# A Nanobody Against a DUF1540 Domain

The target was a DUF1540 domain-containing protein from an unclassified Candidatus Epulonipiscium, and the binder was a 120-residue nanobody.

Target sequence: MPRLICNVDTCGHHYDSLCGLNSIGITGSSATTDSETKCSNFITYAGASNSMTGGSLNLDVQCQAVNCTHNERQKCQADFISIAGINAFTESDTECSGFCPK

Starting nanobody: DVQLVESGGGLVQAGGSLGLSCAASGTNFSDDLMGWYRQAPGKQREMVATSASDGTALYADSAKGRFTISRDNAKNTVYLQMNSLKPEDTAVYYCNYIVLDSGGLGETYWGQGTQVTVSS

Computed backbone of the complex, before any changes:
């Protein structure tokens, strides 16, 4: 499970540089660059509801970006990744900064 | 009780270099993250670089090739070497420390910040 830093402070799951979820999805099956990936769990704070008890450092990352060297059987095997997207309004404004093309 | 003390900020001319340090006190955990964030006036705080205890590092795109993060685990200290500084790097730089608590959740700590000013 990678360690994850989340820089998307507009996301309702964001908790002080971490993600409050235990798992996330990364989309972008045709991605060739990190900007073509997205965090599919992004939600505006107004749409986020509830149960934020803290941030997780290690997350299960389900990744559709098969062109990433860290992707093994649609799971991220990187040791350390980040999600970028300062001032993101939608999931399309986010990206996985750990994407490494084959 | 974790305390973070940044030092090394100051005024430097564009193209110059500056080194920051941050000492953490209180506890020494394995599997932690130490890093640097910055906030310019009127902007959101953004990650610059983060280092794991094993030396693995991540950099923001704006820092790659110019900044180097390193750690001295024996001193619980993280360093940021900043080279080829630009006026756009002017900001308050904050030390960041993230560690797992006993429940497996991350606990995040911040320093008070050190000012870096790059004159043109």
């Amino acid at each position: 499970m990678p360690r994850l830093i989340c820089n998307v402070d507009t996301c309702g799951h964001h908790y002080d540089s971490l993600c409050g979820l235990n798992s996330i999805g990364i989309t972008g099956s045709s991605a060739t660059t990190d900007s073509e990936t997205k965090c599919s769990n992004f939600i505006t704070y107004a749409g986020a509801s509830n149960s934020m008890t803290g941030g997780s450092l290690n997350l299960d990352v389900q990744c559709q970006a098969v062109n990433c060297t860290h992707n093994e059987r649609q799971k991220c095997q990187a040791d350390f990744i980040s999600i970028a997207g300062i001032n993101a309004f939608t999931e399309s404004d986010t990206e996985c900064s750990g994407f490494c093309p084959k | 009780d974790v305390q973070l003390v940044e030092s090394g900020g100051g005024l430097v001319q564009a193209g110059g270099s500056l080194g920051l340090s941050c000492a953490a006190s209180g506890t020494n955990f394995s599997d932690d993250l130490m890093g640097w964030y910055r906030q310019a006036p009127g902007k959101q705080r953004e990650m610059v670089a983060t280092s794991a205890s094993d030396g693995t590092a991540l950099y923001a795109d704006s820092a790659k090739g110019r900044f180097t993060i390193s750690r001295d685990n024996a001193k619980n200290t993280v360093y940021l070497q900043m080279n080829s500084l630009k006026p756009e790097d002017t900001a308050v730089y904050y030390c960041n420390y993230i560690v797992l608590d006993s429940g497996g959740l991350g606990e995040t700590y911040w320093g008070q910040g050190t000012q870096v000013t790059v004159s043109s």

The site combined strand residues, including R3, I5 and F80, with loops bearing D16 to L18, T53 to N58, and D79. It thus offered hydrocarbon surface, charged groups and accessible backbone. Numbering runs sequentially along each chain, without an antibody scheme. All structures and binding effects described here were computed, and none was measured in a laboratory.

## 1. D54F/I98Y

The first mutant was predicted to bind far worse than the starting nanobody, which remained the working design. D54 in CDR2 had formed a salt bridge with target R3, and I98 in CDR3 had rested against target L18. The aromatic replacements removed a charge and added bulk, but with no reliable model of the complex, neither could be singled out.

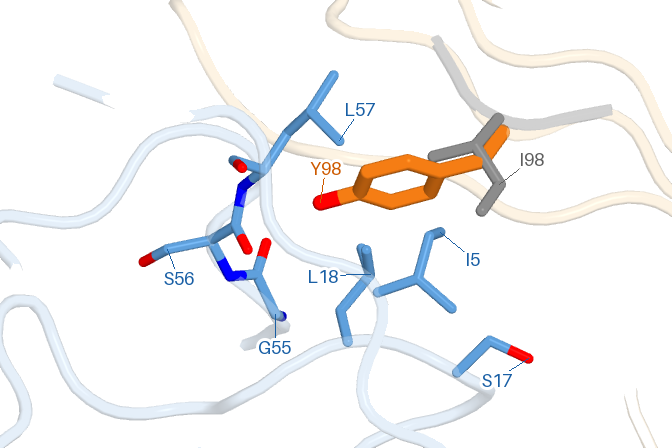
I98Y laid onto the earlier pose near target L18 and L57, with the old side chain gray, the new one orange and target residues blue. Dashes in these pictures mark polar contacts in a single prediction; the text goes by what most predictions agree on, which may be fewer bonds.

## 2. D54S

D54S alone brought a large predicted loss and was discarded. No dependable binding arrangement emerged. Serine cannot supply the negative charge that had paired with target R3, so the starting interface probably relied on that salt bridge.

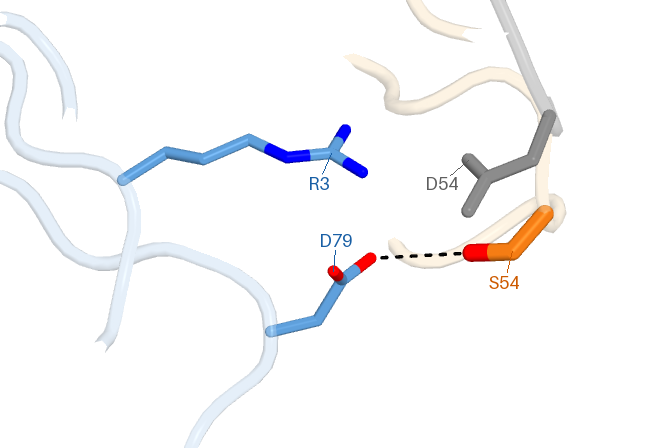
D54S with target R3 and D79.

## 3. L33N/T108S

This pair was predicted to be severely damaging and was dropped. L33 in CDR1 had touched target I5, L57 and F80, a greasy patch ill suited to asparagine's polar amide. T108 in CDR3 had lain against target D16 and hydrogen-bonded to its backbone; serine kept the hydroxyl but lacked the methyl. The complex was too uncertain to apportion the loss.

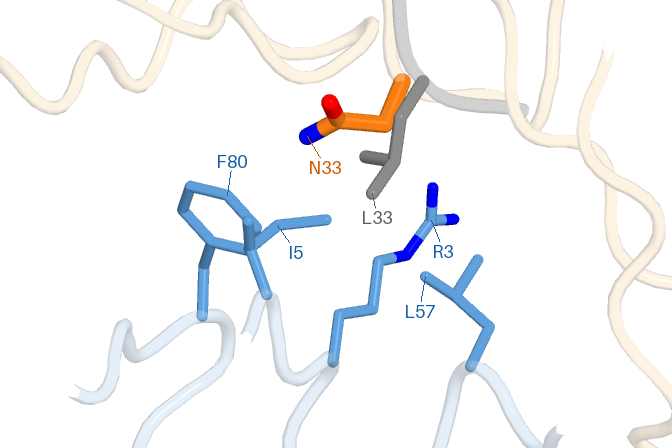
L33N with target R3, I5, L57 and F80.

## 4. T56S/L58I

These CDR2 replacements were predicted to be tolerated, without a gain, and were not kept. T56 had pressed against target F80, whereas serine only brushed F80 and R3. At binder position 58, isoleucine retained leucine's contact with F80 and exchanged target I81 for S82. Preserving hydrocarbon beside the aromatic ring may have been sufficient.

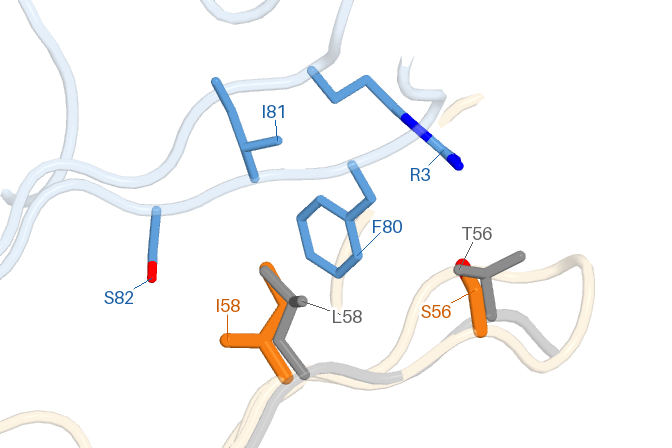
T56S and L58I with target R3, F80, I81 and S82.

## 5. L33V/T50S

Predicted affinity increased with L33V/T50S, which became the working design. V33 gave up leucine's contact with target I5 but held L57 and F80. In CDR2, S50 met F80 as threonine had, and A52 newly reached target R3. Trimming two side chains may have let the binder settle more comfortably around F80, although their contributions were not separated.

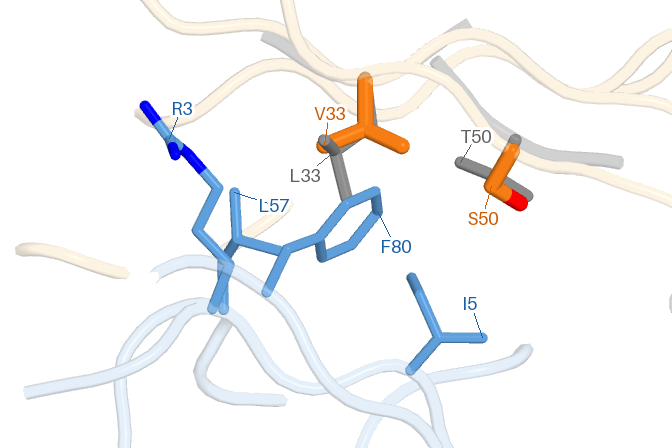
L33V and T50S with target R3, I5, L57 and F80.

## 6. F29S/V33L

This mutant came out level in the prediction, so the working design stood. Neither phenylalanine nor serine at CDR1 position 29 touched the target consistently. Leucine at position 33 recovered target I5, which framework M47 now also reached, yet the extra contact brought no net predicted benefit.

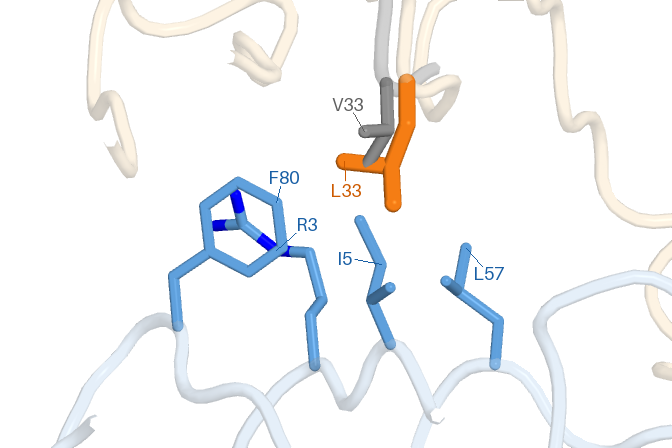
V33L with target R3, I5, L57 and F80.

## 7. L105R

L105R left predicted affinity essentially unchanged and was not adopted. In the working design, this CDR3 leucine only grazed the target loop from T53 to S56. Arginine lay against target G54 and hydrogen-bonded to its backbone. At such an apparently exposed position, the bond may merely have replaced one to water.

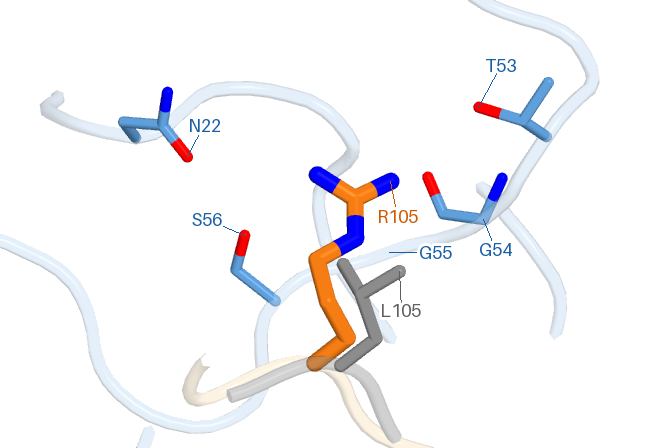
L105R with target T53, G54, G55 and S56.

## 8. D54S/L105R

Together, these replacements were predicted to bind better, and both entered the working design. Binder position 54 traded its salt bridge with target R3 for a hydrogen bond to target D79, and binder T56 also bonded to D79. R105 only skimmed target T53 and G55. An unfavorable approach between binder D61 and target D34 disappeared.

Removing an aspartate near D79 plausibly let the CDR2 hydroxyls engage that carboxylate. Yet D54S had caused a large predicted loss in mutant 2, and L105R alone had been neutral. The value of serine therefore seemed to depend on its company: V33 and S50, R105, or all three.

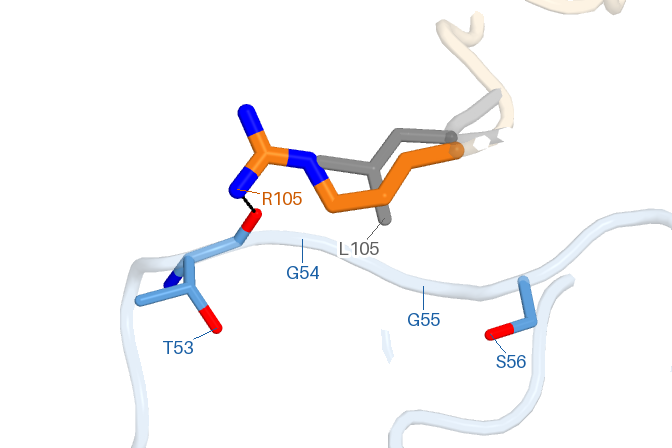
L105R with the target loop from T53 to S56.

## 9. S54K/G106V

Predicted affinity decreased sharply, and this mutant was set aside without a credible bound structure. Lysine replaced the hydroxyl bonded to target D79 with a long positive side chain near target R3. G106 in CDR3 had made a backbone hydrogen bond with target G55, a close approach that branched valine might obstruct. Either replacement could have been responsible.

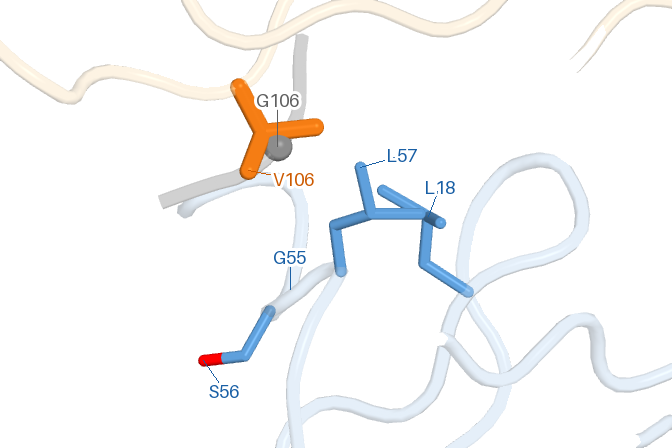
G106V with target L18, G55, S56 and L57.

## 10. L58M/R105T

L58M/R105T came out behind in the prediction and was not retained. Methionine kept leucine's contacts with target F80 and I81 but reached G98 instead of S82. Threonine settled against target G54, where arginine had only skirted the loop, and binder S53 gained a hydrogen bond to target R3. These contacts did not explain the predicted loss.

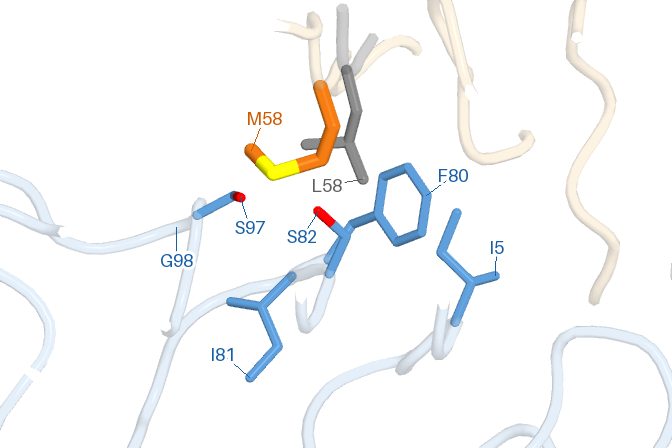
L58M with target F80, I81, S82 and G98.

## 11. V33L/T56N

This combination was predicted to bind worse, leaving the working design in place. Valine had touched only target F80 in this background; leucine added R3 and I5, while binder A52 lost R3. N56 preserved threonine's hydrogen bond to target D79 and its contact with F80. The larger residues may have displaced CDR2 a little, but neither was tested alone.

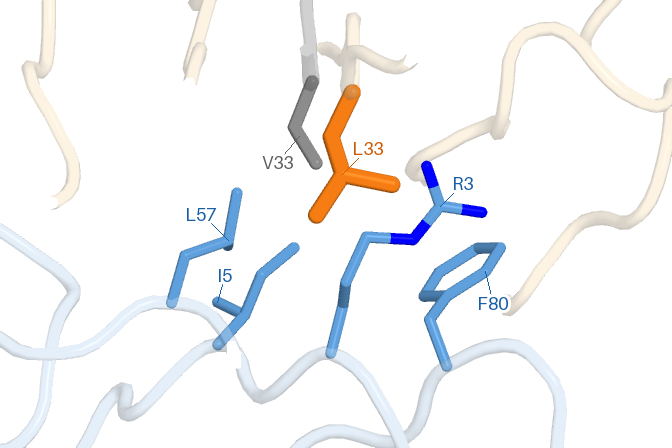
V33L with target R3, I5, L57 and F80.

## 12. V33L/G103D

V33L/G103D gave a predicted loss and was also left behind. Leucine extended valine's F80 contact to target R3, I5 and L57, and binder M47 reached I5. CDR3 position 103 made no lasting contact as glycine or aspartate. However, binder D61 now approached target D34 and E95, so repulsion or altered loop flexibility may have outweighed the added packing.

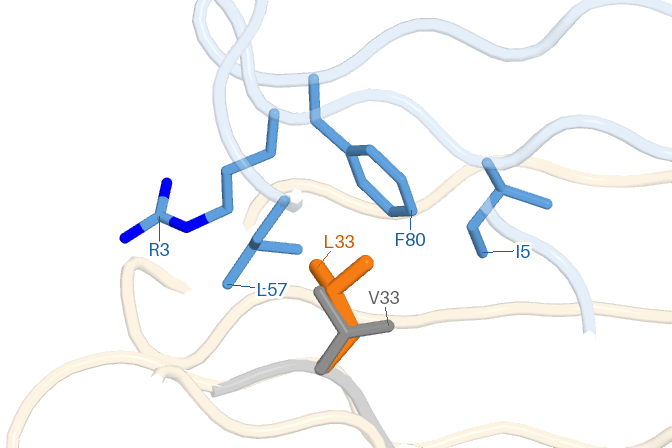
V33L with target R3, I5, L57 and F80.

## 13. I98A/R105Y

These CDR3 replacements were predicted to be highly damaging and were not carried forward. I98 had spanned target L18 and L57, which alanine was probably too short to do. Tyrosine put a rigid ring where arginine had lightly touched the target loop. Lost hydrophobic contact was a plausible cause, though no trustworthy complex was available to confirm it.

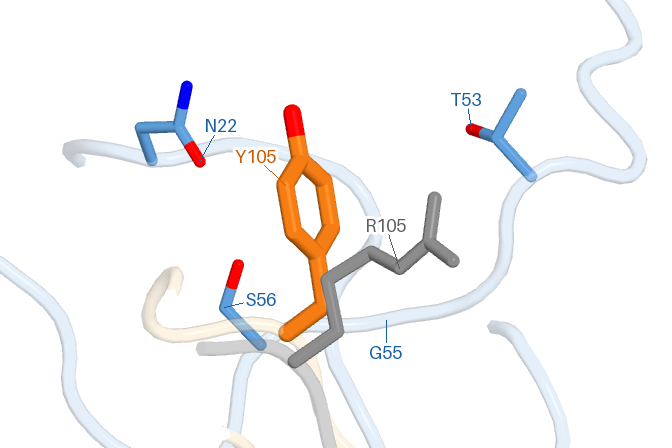
R105Y laid onto the earlier pose near target T53, G55 and S56.

## 14. V33G/L58K

V33G/L58K fell far behind in the prediction and was abandoned. Both original side chains had contacted target F80, with L58 also covering I81 and S82. Glycine removed one side chain, and lysine brought charge to a largely nonpolar surface. No convincing complex formed in the model, consistent with a need for hydrocarbon around F80.

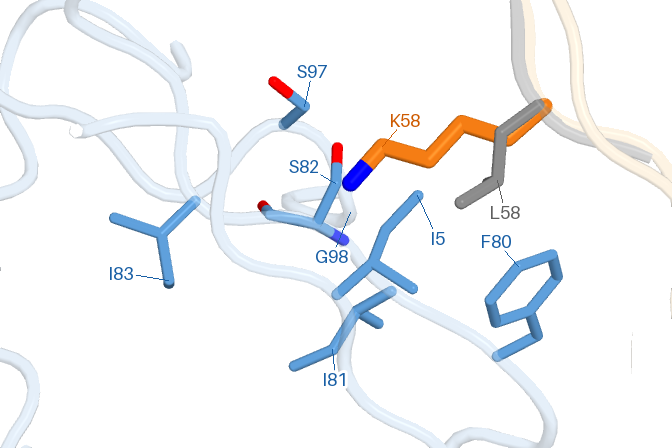
L58K laid onto the earlier pose near target F80, I81 and S82.

## 15. D101L

D101L was predicted to be advantageous and joined the working design. Neither side chain at this CDR3 position made persistent contact with the target. Instead, nearby binder G104 gained backbone hydrogen bonds with target L57 and N58. The effect therefore appeared indirect: exchanging aspartate for leucine may have favored a loop shape that aligned the two backbones.

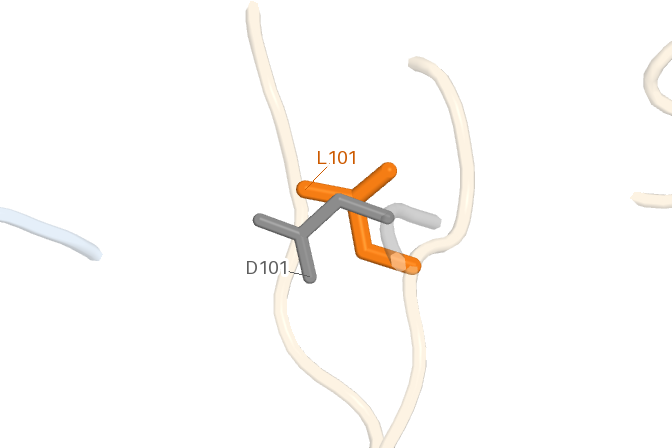
D101L, with no target residue close enough to be drawn.

## 16. S51K/E107R

This mutant showed no appreciable predicted change and was not kept. Serine and lysine at CDR2 position 51 both only grazed target F80. In CDR3, arginine lost the faint contact of E107 with target L18. Binder R105 gained contact with target G54, while framework Q44 lost its hydrogen bond to target N87. Both replaced positions seemed peripheral enough to accept positive charge.

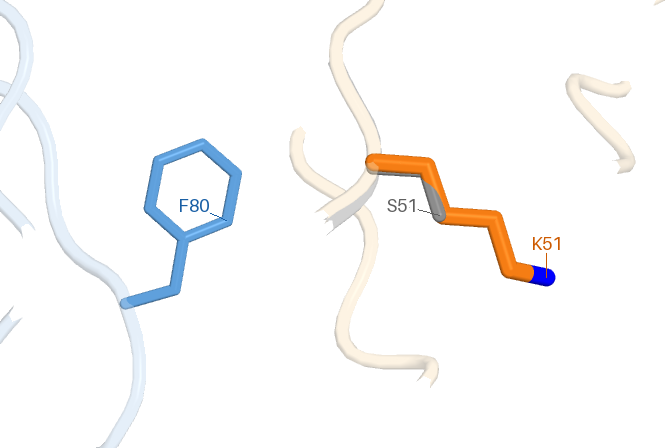
S51K with target F80.

## 17. N28D/S51K

N28D/S51K was predicted to be neutral, and the working design was unchanged. CDR1 position 28 had no sustained target contact as either amide or acid, and K51, like serine, scarcely met target F80. Neither new charge found a partner on the target.

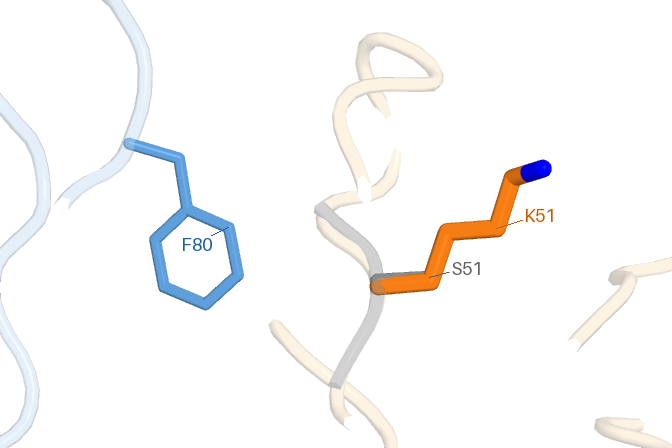
S51K with target F80.

## What the target wants from a binder

The best design was mutant 15, carrying L33V/T50S/D54S/D101L/L105R. It was predicted to bind far better than the starting nanobody, with a confidently modelled interface.

Final nanobody: DVQLVESGGGLVQAGGSLGLSCAASGTNFSDDVMGWYRQAPGKQREMVASSASSGTALYADSAKGRFTISRDNAKNTVYLQMNSLKPEDTAVYYCNYIVLLSGGRGETYWGQGTQVTVSS

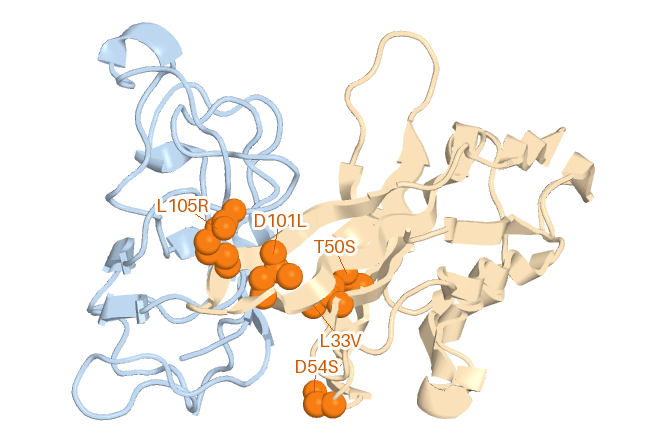
The final complex, with the target pale blue, the binder pale orange and side chains differing from the start shown as orange spheres.

The predictions favored compact, uncharged side chains around target F80, supplied by binder V33, S50, A52, T56 and L58. Aliphatic I98 and L100 covered target L57, with I98 also reaching L18. At the polar edge, binder D31 paired with target R3, S53 hydrogen-bonded to R3, and the hydroxyls of S54 and T56 engaged D79. Serine at position 54 was favored only alongside other replacements.

In CDR3, the predictions favored leucine over aspartate at position 101, with glycines 104 and 106 bonding to the target backbone. Binder T108 and W110 held target D16, while Y37 and Q44 bonded to S17 and N87. These last three were never varied, so their importance remained untested.

Large predicted losses accompanied asparagine or glycine at binder position 33, phenylalanine or lysine at 54, lysine at 58, alanine or tyrosine at 98, and valine at 106. Each came in a pair, making them cautions rather than proven causes. Restoring leucine at position 33 added contacts but never a predicted gain, which suggested that fit around F80 mattered more than the amount of contact.